The target is the phage tail assembly chaperone protein (TAC) from Yoonia.

Target sequence: MISNVEFELNGTVYTMRISTNAQVRYQRAAGETFLTGLAAIEKSPSDTERLRRLVWAALSHIDGLNEDAAGDIMDELGIEAAIGKLSEAVAVAYPKAAADASGNGAGPAKMAPAKQ

Starting minibinder sequence: SEEEEEEEEEILEEFVDILEEMDDEEAEEILEKLAEILERNPGSKSSKLIEQVLIAAIILLFIRRIRKKKEEKNQ

Modelled complex:
Amino acid sequence: MISNVEFELNGTVYTMRISTNAQVRYQRAAGETFLTGLAAIEKSPSDTERLRRLVWAALSHIDGLNEDAAGDIMDELGIEAAIGKLSEAVAVAYPKAAADASGNGAGPAKMAPAKQ
Amino acid sequence: SEEEEEEEEEILEEFVDILEEMDDEEAEEILEKLAEILERNPGSKSSKLIEQVLIAAIILLFIRRIRKKKEEKNQ
């Protein structure tokens, strides 16, 4: 089950979701996997075409939301904020990886027992 | 199995530690290589681990980018 990341623009709440369908939609539109696109944005965050498509894919579960609408959302939110929300969406979609990425250098010894 | 999941978590933690020591350019190059490996080996047993490593690396670099921007604002 994939959790949503919410943000509000002009009274409208949008939800980002890095679902399997979002990743498939991105791959079909872009010709590269979703994770490849994310890695490329880290290398070149000014790649507006790729970024818009990534943002669109994460929002594509919303009926009627197309790439132009994603671009408008990016304009309102700001490029840096859009990248940040996309990062949050990835983190909630992959909680195991997010825990390792954020908890690495956290405090003292881990609690035993480790479950699940 | 639980043994395999524990080994995968240890490898993931170690890889994240290594990435934290790299500068951003080195880490970004590693991201590209991991993504390439996933494209070559879709659906393999090891692709699950490589995917988790790639995702952790992406999240780590995004957090570092946000932290750097916040620190620049405070100056």

All structures and binding effects described here are predicted by computation, and none is measured in a laboratory.

## Candidate 1

Problem: Does Glu32Met/Ile63Gln make the starting binder stronger, weaker or no different?

Solution: Stronger, by prediction. In the binder's second helix, Met32 trades a salt bridge with target Lys43 for packing against target Ala39 and Ala40, whose methyl groups plausibly suit a nonpolar neighbor. In the third helix, Gln63 grazes target Ser87, where isoleucine has no lasting contact. Either substitution could be responsible. This candidate becomes the parent sequence, the best design so far, on which the next is built.

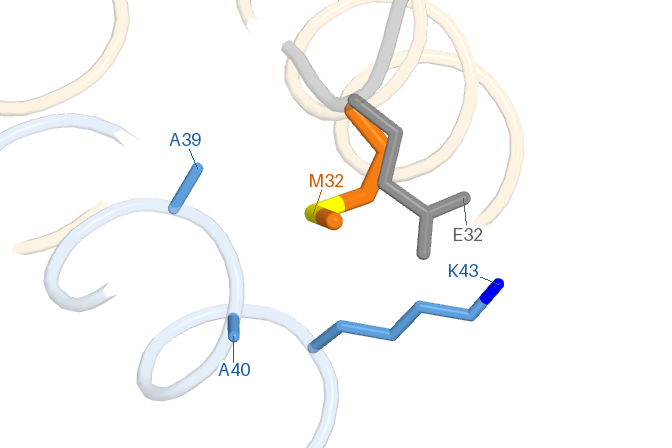
Glu32Met beside target Ala39, Ala40 and Lys43, with the old side chain gray, the new one orange and target residues blue. In every panel, a dashed line is a polar contact in that particular model; the text counts only contacts that most of the models share.

## Candidate 2

Problem: How does Glu13Lys/Ile58Leu/Ile59Leu/Leu60Ile fare against the parent sequence?

Solution: It is predicted to fare better. Along the third helix, Leu58 adds target Ala39 to its contact with Leu38, Leu59 keeps the target patch of Val90, Ala91, Ala98 and Ala101, and Ile60 rests more firmly on Ala101. In the first helix, Lys13 brings a positive charge near target Asp100. Nonpolar fit and charge may both contribute. All four substitutions carry forward.

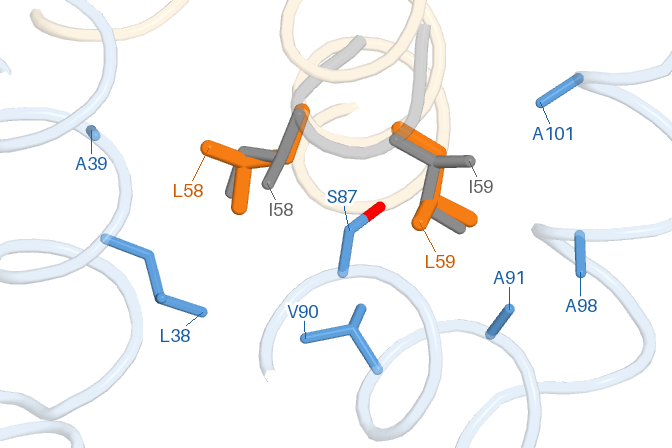
Ile58Leu and Ile59Leu with target Leu38, Ala39, Val90, Ala91, Ala98 and Ala101.

## Candidate 3

Problem: Suppose Leu31Ala/Phe62Tyr is introduced. What happens to binding?

Solution: Probably little, according to the model. Ala31 only brushes target Ala39, whereas leucine covers Ala39 and Glu42. Tyr62 keeps target Ser87 and gains Gly84, but leaves Leu38, Glu42 and Ile83. A new salt bridge between binder Glu9 and target Lys96 may offset the lost packing. The parent sequence stays.

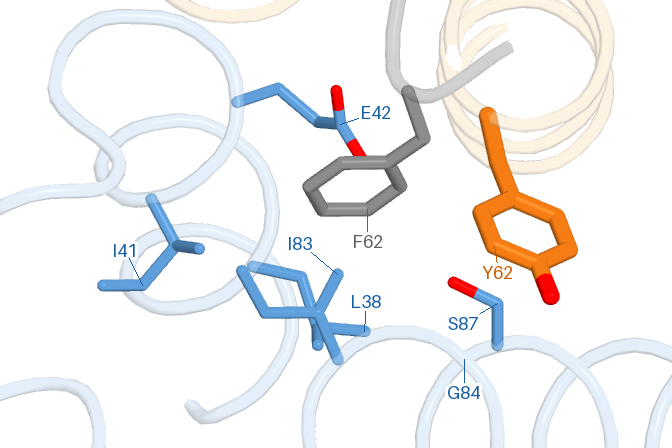
Phe62Tyr with target Leu38, Glu42, Ile83, Gly84 and Ser87.

## Candidate 4

Problem: Tighter or looser binding after Glu9Val/Glu39Arg?

Solution: Looser, as computed. Binder Glu39 hydrogen-bonds to target Thr33 and Thr36, while Arg39 finds no stable partner, perhaps because it cannot accept hydrogen bonds as a carboxylate does. Val9 removes a negative charge near target Asp100 but scarcely reaches Lys96. The lost hydrogen bonds are a plausible cause, and neither substitution is kept.

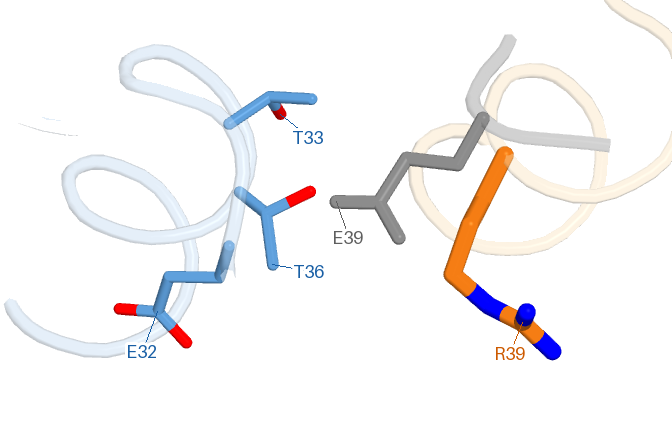
Glu39Arg near target Glu32, Thr33 and Thr36.

## Candidate 5

Problem: Where does Ala35Val/Ile55Val/Lys68Arg belong: stronger binder, weaker binder or no change?

Solution: Stronger binder, the prediction says. Val35 still lies on target Thr36, Val55 still meets target Leu35, Tyr94 and Ala97, and position 68 remains without a steady partner. Elsewhere, binder Glu51 gains a hydrogen bond to target Tyr94 and binder Arg65 a salt bridge to target Glu80, although binder Glu39 lets go of target Thr33. The resized side chains may let the helices settle differently. This becomes the parent sequence.

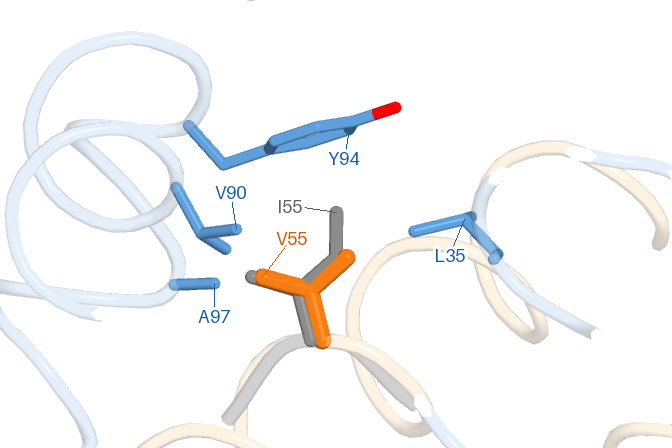
Ile55Val with target Leu35, Val90, Tyr94 and Ala97.

## Candidate 6

Problem: How does Leu58Tyr compare with the parent sequence?

Solution: About equally, in the model. The larger ring keeps target Leu38, leaves Ala39, reaches Glu42 and hydrogen-bonds to Ser87. Meanwhile, binder Glu51 loses target Tyr94 and binder Val55 loses target Leu35, so gains and losses may cancel. Leu58 stays.

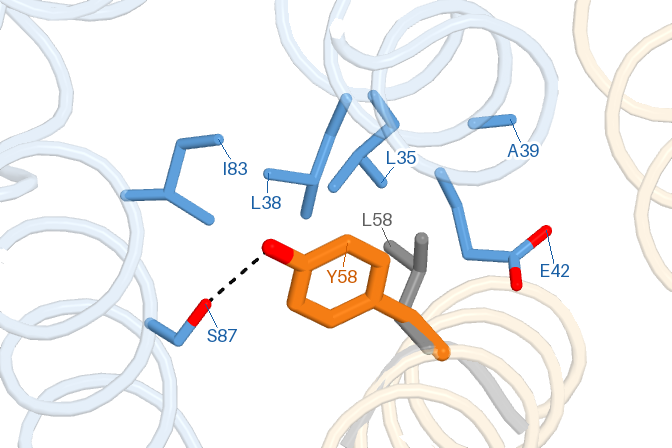
Leu58Tyr with target Leu38, Ala39, Glu42 and Ser87.

## Candidate 7

Problem: If the binder receives Leu58Ile/Phe62Leu/Ile66Lys, what becomes of binding?

Solution: It is expected to weaken. Ile58 keeps the same partners, but Leu62 holds only target Leu38 and Glu42, without the phenyl ring's reach to Ile83 and Ser87. Lys66 loses a faint contact with target Gly84. Reduced nonpolar coverage may matter, though any of the three could contribute. None is retained.

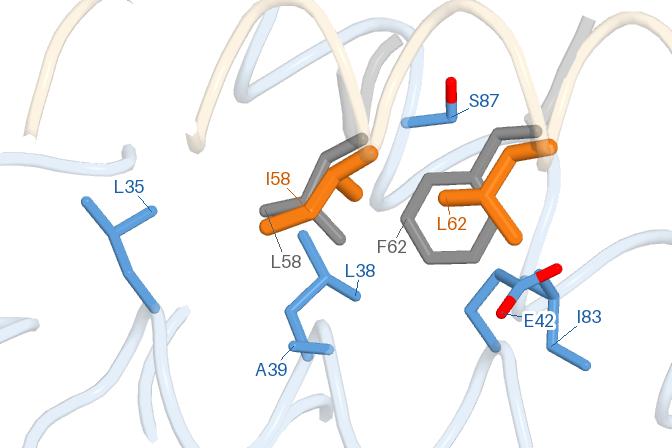
Phe62Leu and Leu58Ile with target Leu38, Ala39, Glu42, Ile83 and Ser87.

## Candidate 8

Problem: Does Leu59Val/Arg65His tighten or loosen binding?

Solution: It loosens predicted binding. The shorter Val59 keeps target Ala91 and picks up Ala101, but gives up Val90 and Ala98. His65 stays on target Pro45, with a hydrogen bond to Glu80 replacing arginine's salt bridge. Both positions may benefit from longer side chains. The parent sequence stands.

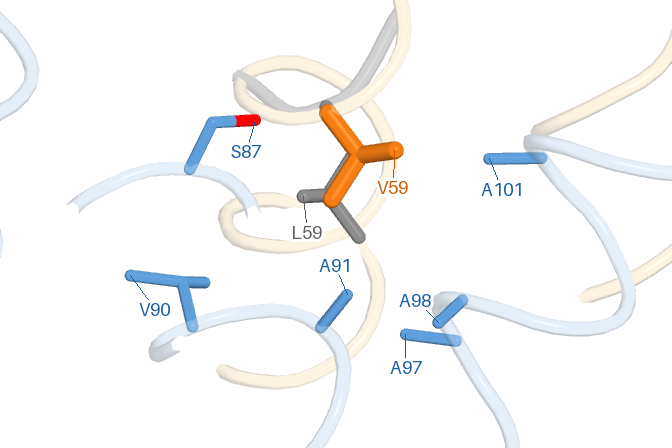
Leu59Val with target Val90, Ala91, Ala98 and Ala101.

## Candidate 9

Problem: Stronger, weaker or unchanged: which describes Ile60Val/Ile66Phe/Arg67Met?

Solution: Much weaker, by prediction. Val60 still touches target Ala101, while Phe66 gains target Pro45 and Ile83, and Met67 gains Gly84. However, binder Arg65 loses target Pro45 and Glu80, and binder Phe62 loses target Ser87. The new ring may displace a more useful neighbor. The candidate is discarded.

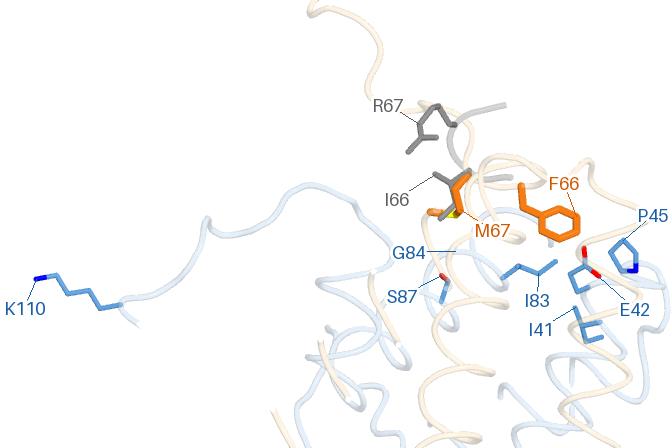
Ile66Phe and Arg67Met near target Pro45, Ile83 and Gly84.

## Candidate 10

Problem: How does Leu58Gln/Ile60His fare relative to the parent sequence?

Solution: Far worse in the computation, which finds no reliable bound arrangement. In the parent sequence, Leu58 covers target Leu38 and Ala39, and Ile60 covers target Ala101. Polar groups probably suit these nonpolar surfaces poorly, but there are no trustworthy new contacts to examine. Neither substitution is kept.

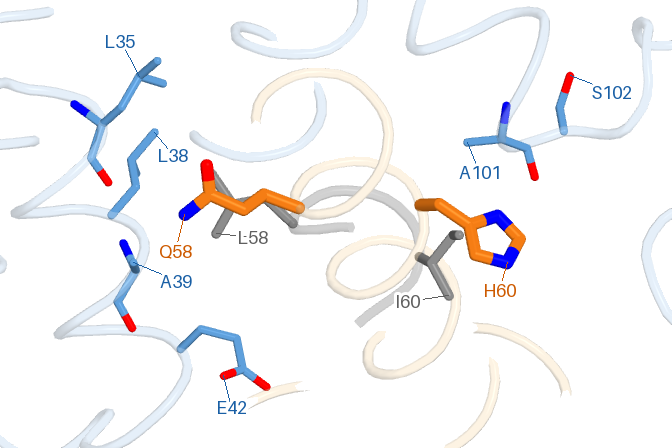
Leu58Gln and Ile60His laid onto the parent's pose, near target Leu38, Ala39 and Ala101.

## Candidate 11

Problem: Suppose Leu31Arg is made alone. How does binding respond?

Solution: It is predicted to weaken greatly. Arg31 preserves leucine's packing on target Ala39, adds a hydrogen bond to that residue's backbone and forms a salt bridge with target Glu42. These contacts do not explain the drop. One possibility is that partly burying a charge here costs more than the new bonds repay. Leu31 remains.

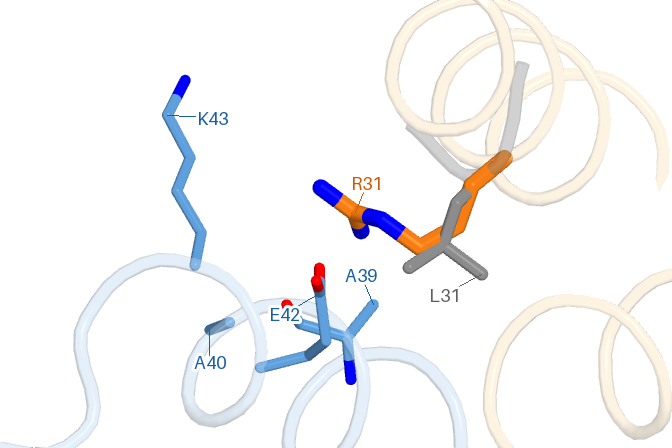
Leu31Arg beside target Ala39, Glu42 and Lys43.

## Candidate 12

Problem: Is binding tighter or looser with Glu20Ile?

Solution: Tighter, as modelled. In the first helix, Glu20 skims target Ala101, and Ile20 only lightly touches Asp100, Ala101 and Gly103. Such faint contacts explain little, though removing a negative charge near target Asp100 may help. This candidate becomes the parent sequence.

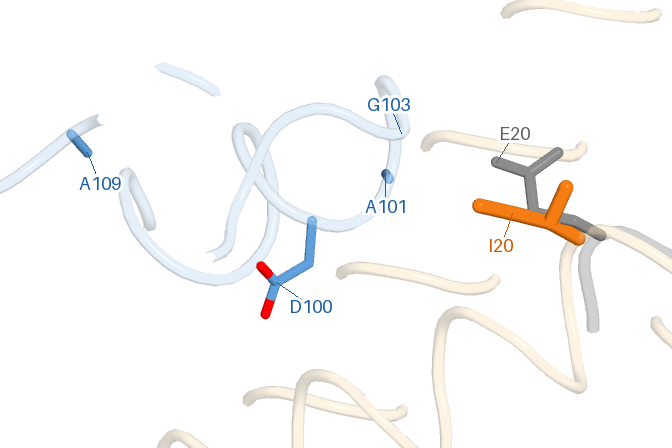
Glu20Ile near target Asp100, Ala101 and Gly103.

## Candidate 13

Problem: Should Glu9Trp/Lys13Tyr/Gln52Met/Leu58Ala be classed as stronger, weaker or unchanged?

Solution: Far weaker in the prediction, with no dependable placement on the target. The substitutions remove Glu9's salt bridge to target Lys96, Lys13's charge beside target Asp100, Gln52's hydrogen bond to the backbone of target Ala97, and most of the side chain covering target Leu38 and Ala39. The blame cannot be divided, and all four are dropped.

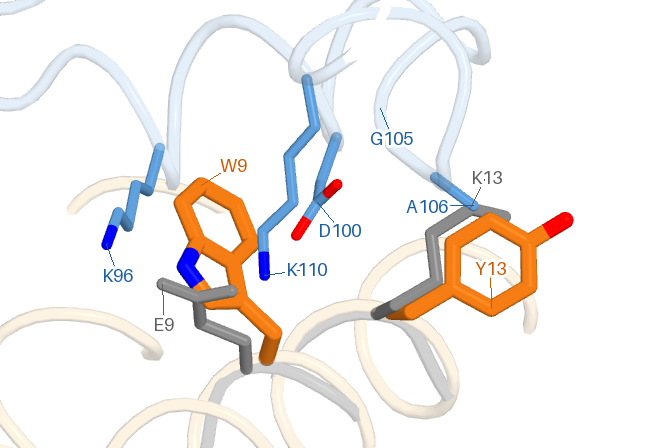
Glu9Trp and Lys13Tyr laid onto the parent's pose, near target Lys96 and Asp100.

## Candidate 14

Problem: Briefly, how does Leu58Ile fare on its own?

Solution: It is computed to fare worse. Both isomers contact target Leu38 and Ala39, so the partners do not explain the difference. Isoleucine branches closer to the backbone, which may suit this helical site less well than leucine or tyrosine, and may also contribute to the result of candidate 7. Leu58 is retained.

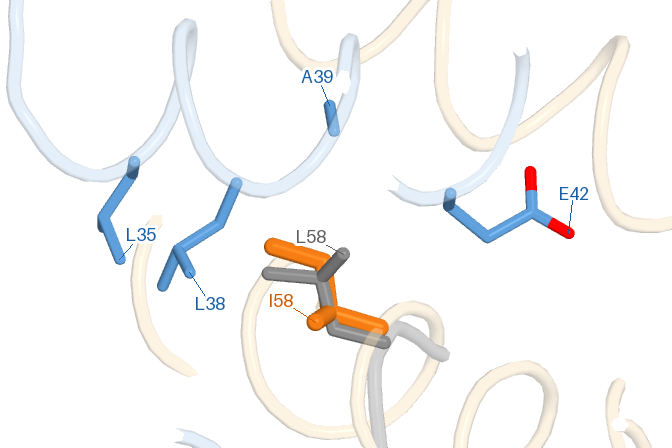
Leu58Ile with target Leu35, Leu38, Ala39 and Glu42.

## Candidate 15

Problem: What would Gln52Tyr/Ile60Met/Arg65Asn do to binding?

Solution: The model expects a large loss. Tyr52 exchanges a hydrogen bond to the backbone of target Ala97 for one to Asp100, and lies against Lys96 and Ala97. Met60 hardly meets target Ala101, and the short, neutral Asn65 loses the salt bridge to target Glu80 and most contact with Pro45. These losses may outweigh what tyrosine adds. The parent sequence is unchanged.

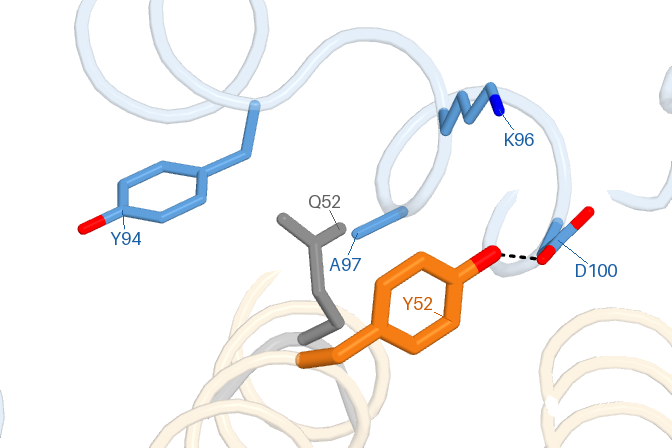
Gln52Tyr with target Tyr94, Lys96, Ala97 and Asp100.

## Candidate 16

Problem: Tighter or looser with Val16Asn/Ile20Asn?

Solution: Looser, by prediction. Asn16 still sits against target Asp100, but Asn20 loses isoleucine's light contacts, and binder Lys13 comes away from Asp100. Asparagine is polar and a poor helix former, so it may both pack less well and unsettle the first helix. Neither substitution carries forward.

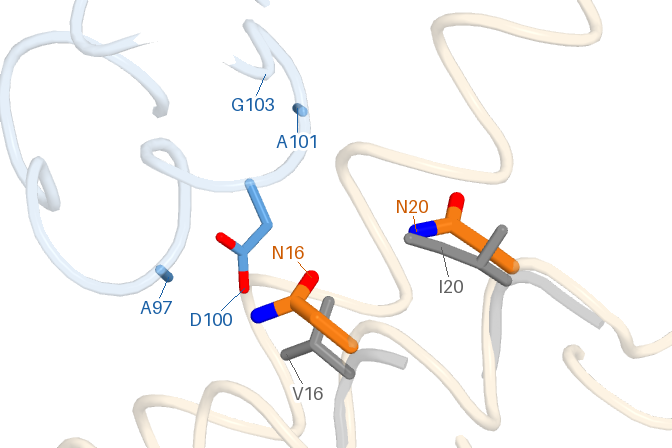
Val16Asn and Ile20Asn near target Asp100, Ala101 and Gly103.

## Candidate 17

Problem: Which bin fits Glu28Arg/Leu31Val: stronger binder, weaker binder or no change?

Solution: Stronger binder, as computed. Arg28 turns a like-charge encounter with target Glu42 into a salt bridge. The smaller Val31 keeps target Ala39 but releases Glu42, which binder Leu58 now touches. The charge reversal is an appealing explanation, although it is not tested alone. Both substitutions are kept.

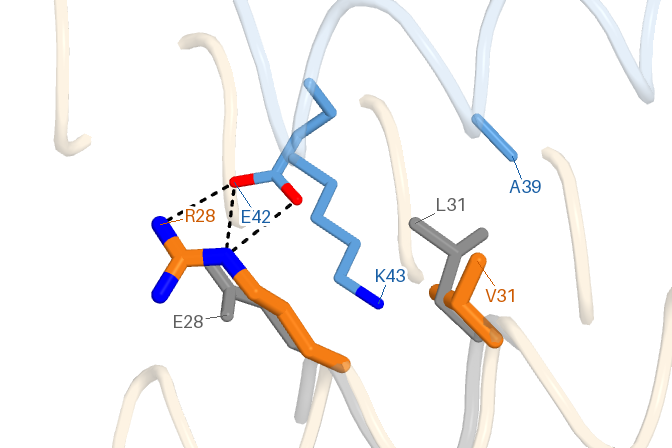
Glu28Arg and Leu31Val with target Ala39, Glu42 and Lys43.

## What the predictions favor

Candidate 17 is the best design overall, combining the substitutions of candidates 1, 2, 5, 12 and 17. Its predicted binding is far better than that of the starting design, and its interface is modelled with confidence.

Final sequence: SEEEEEEEEEILKEFVDILIEMDDEEAREIVMKLVEILERNPGSKSSKLIEQVLVAALLILFQRRIRRKKEEKNQ

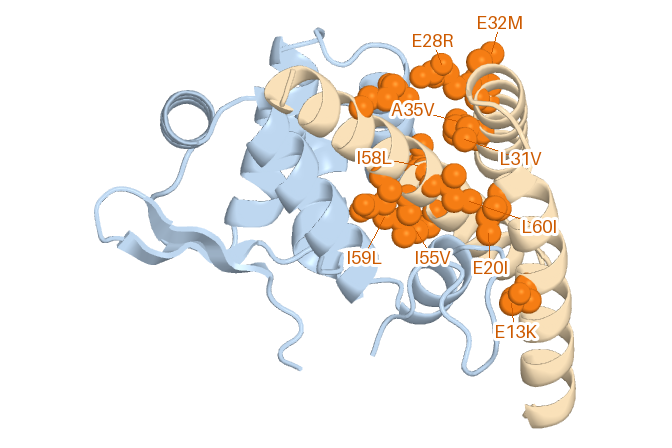
The final complex, with the target pale blue, the binder pale orange and side chains that differ from the start as orange spheres.

The predictions favor a nonpolar face on the binder's third helix. Val55 meets target Leu35, Tyr94 and Ala97; Leu58 covers target Leu38 and Ala39; Leu59 rests on target Val90, Ala91 and Ala98; Ile60 lies on target Ala101; and the ring of Phe62 spans target Leu38 to Ile83 and Ser87. Shape counts at position 58, where tyrosine is tolerated but isoleucine falls short of leucine. On the other helices, nonpolar side chains appear to suit binder positions 16, 20, 31 and 35.

Around this core, the favored design matches the target's charges: binder Arg28 with target Glu42, Arg65 with target Glu80, Glu5 and Glu9 with target Lys96, and Lys13 beside target Asp100. Binder Glu39, Glu51 and Gln52 hydrogen-bond to target Thr36, Tyr94 and the Ala97 backbone, respectively.

The clearest things to avoid are arginine at binder position 31 and isoleucine at 58, each unfavorable alone. On the less certain evidence of combined substitutions, the predictions also disfavor glutamine or alanine at 58, replacing Ile60, shortening Leu59 or Arg65, reversing the charge at 39, and adding bulk at 66. Extra contacts alone do not ensure better predicted binding.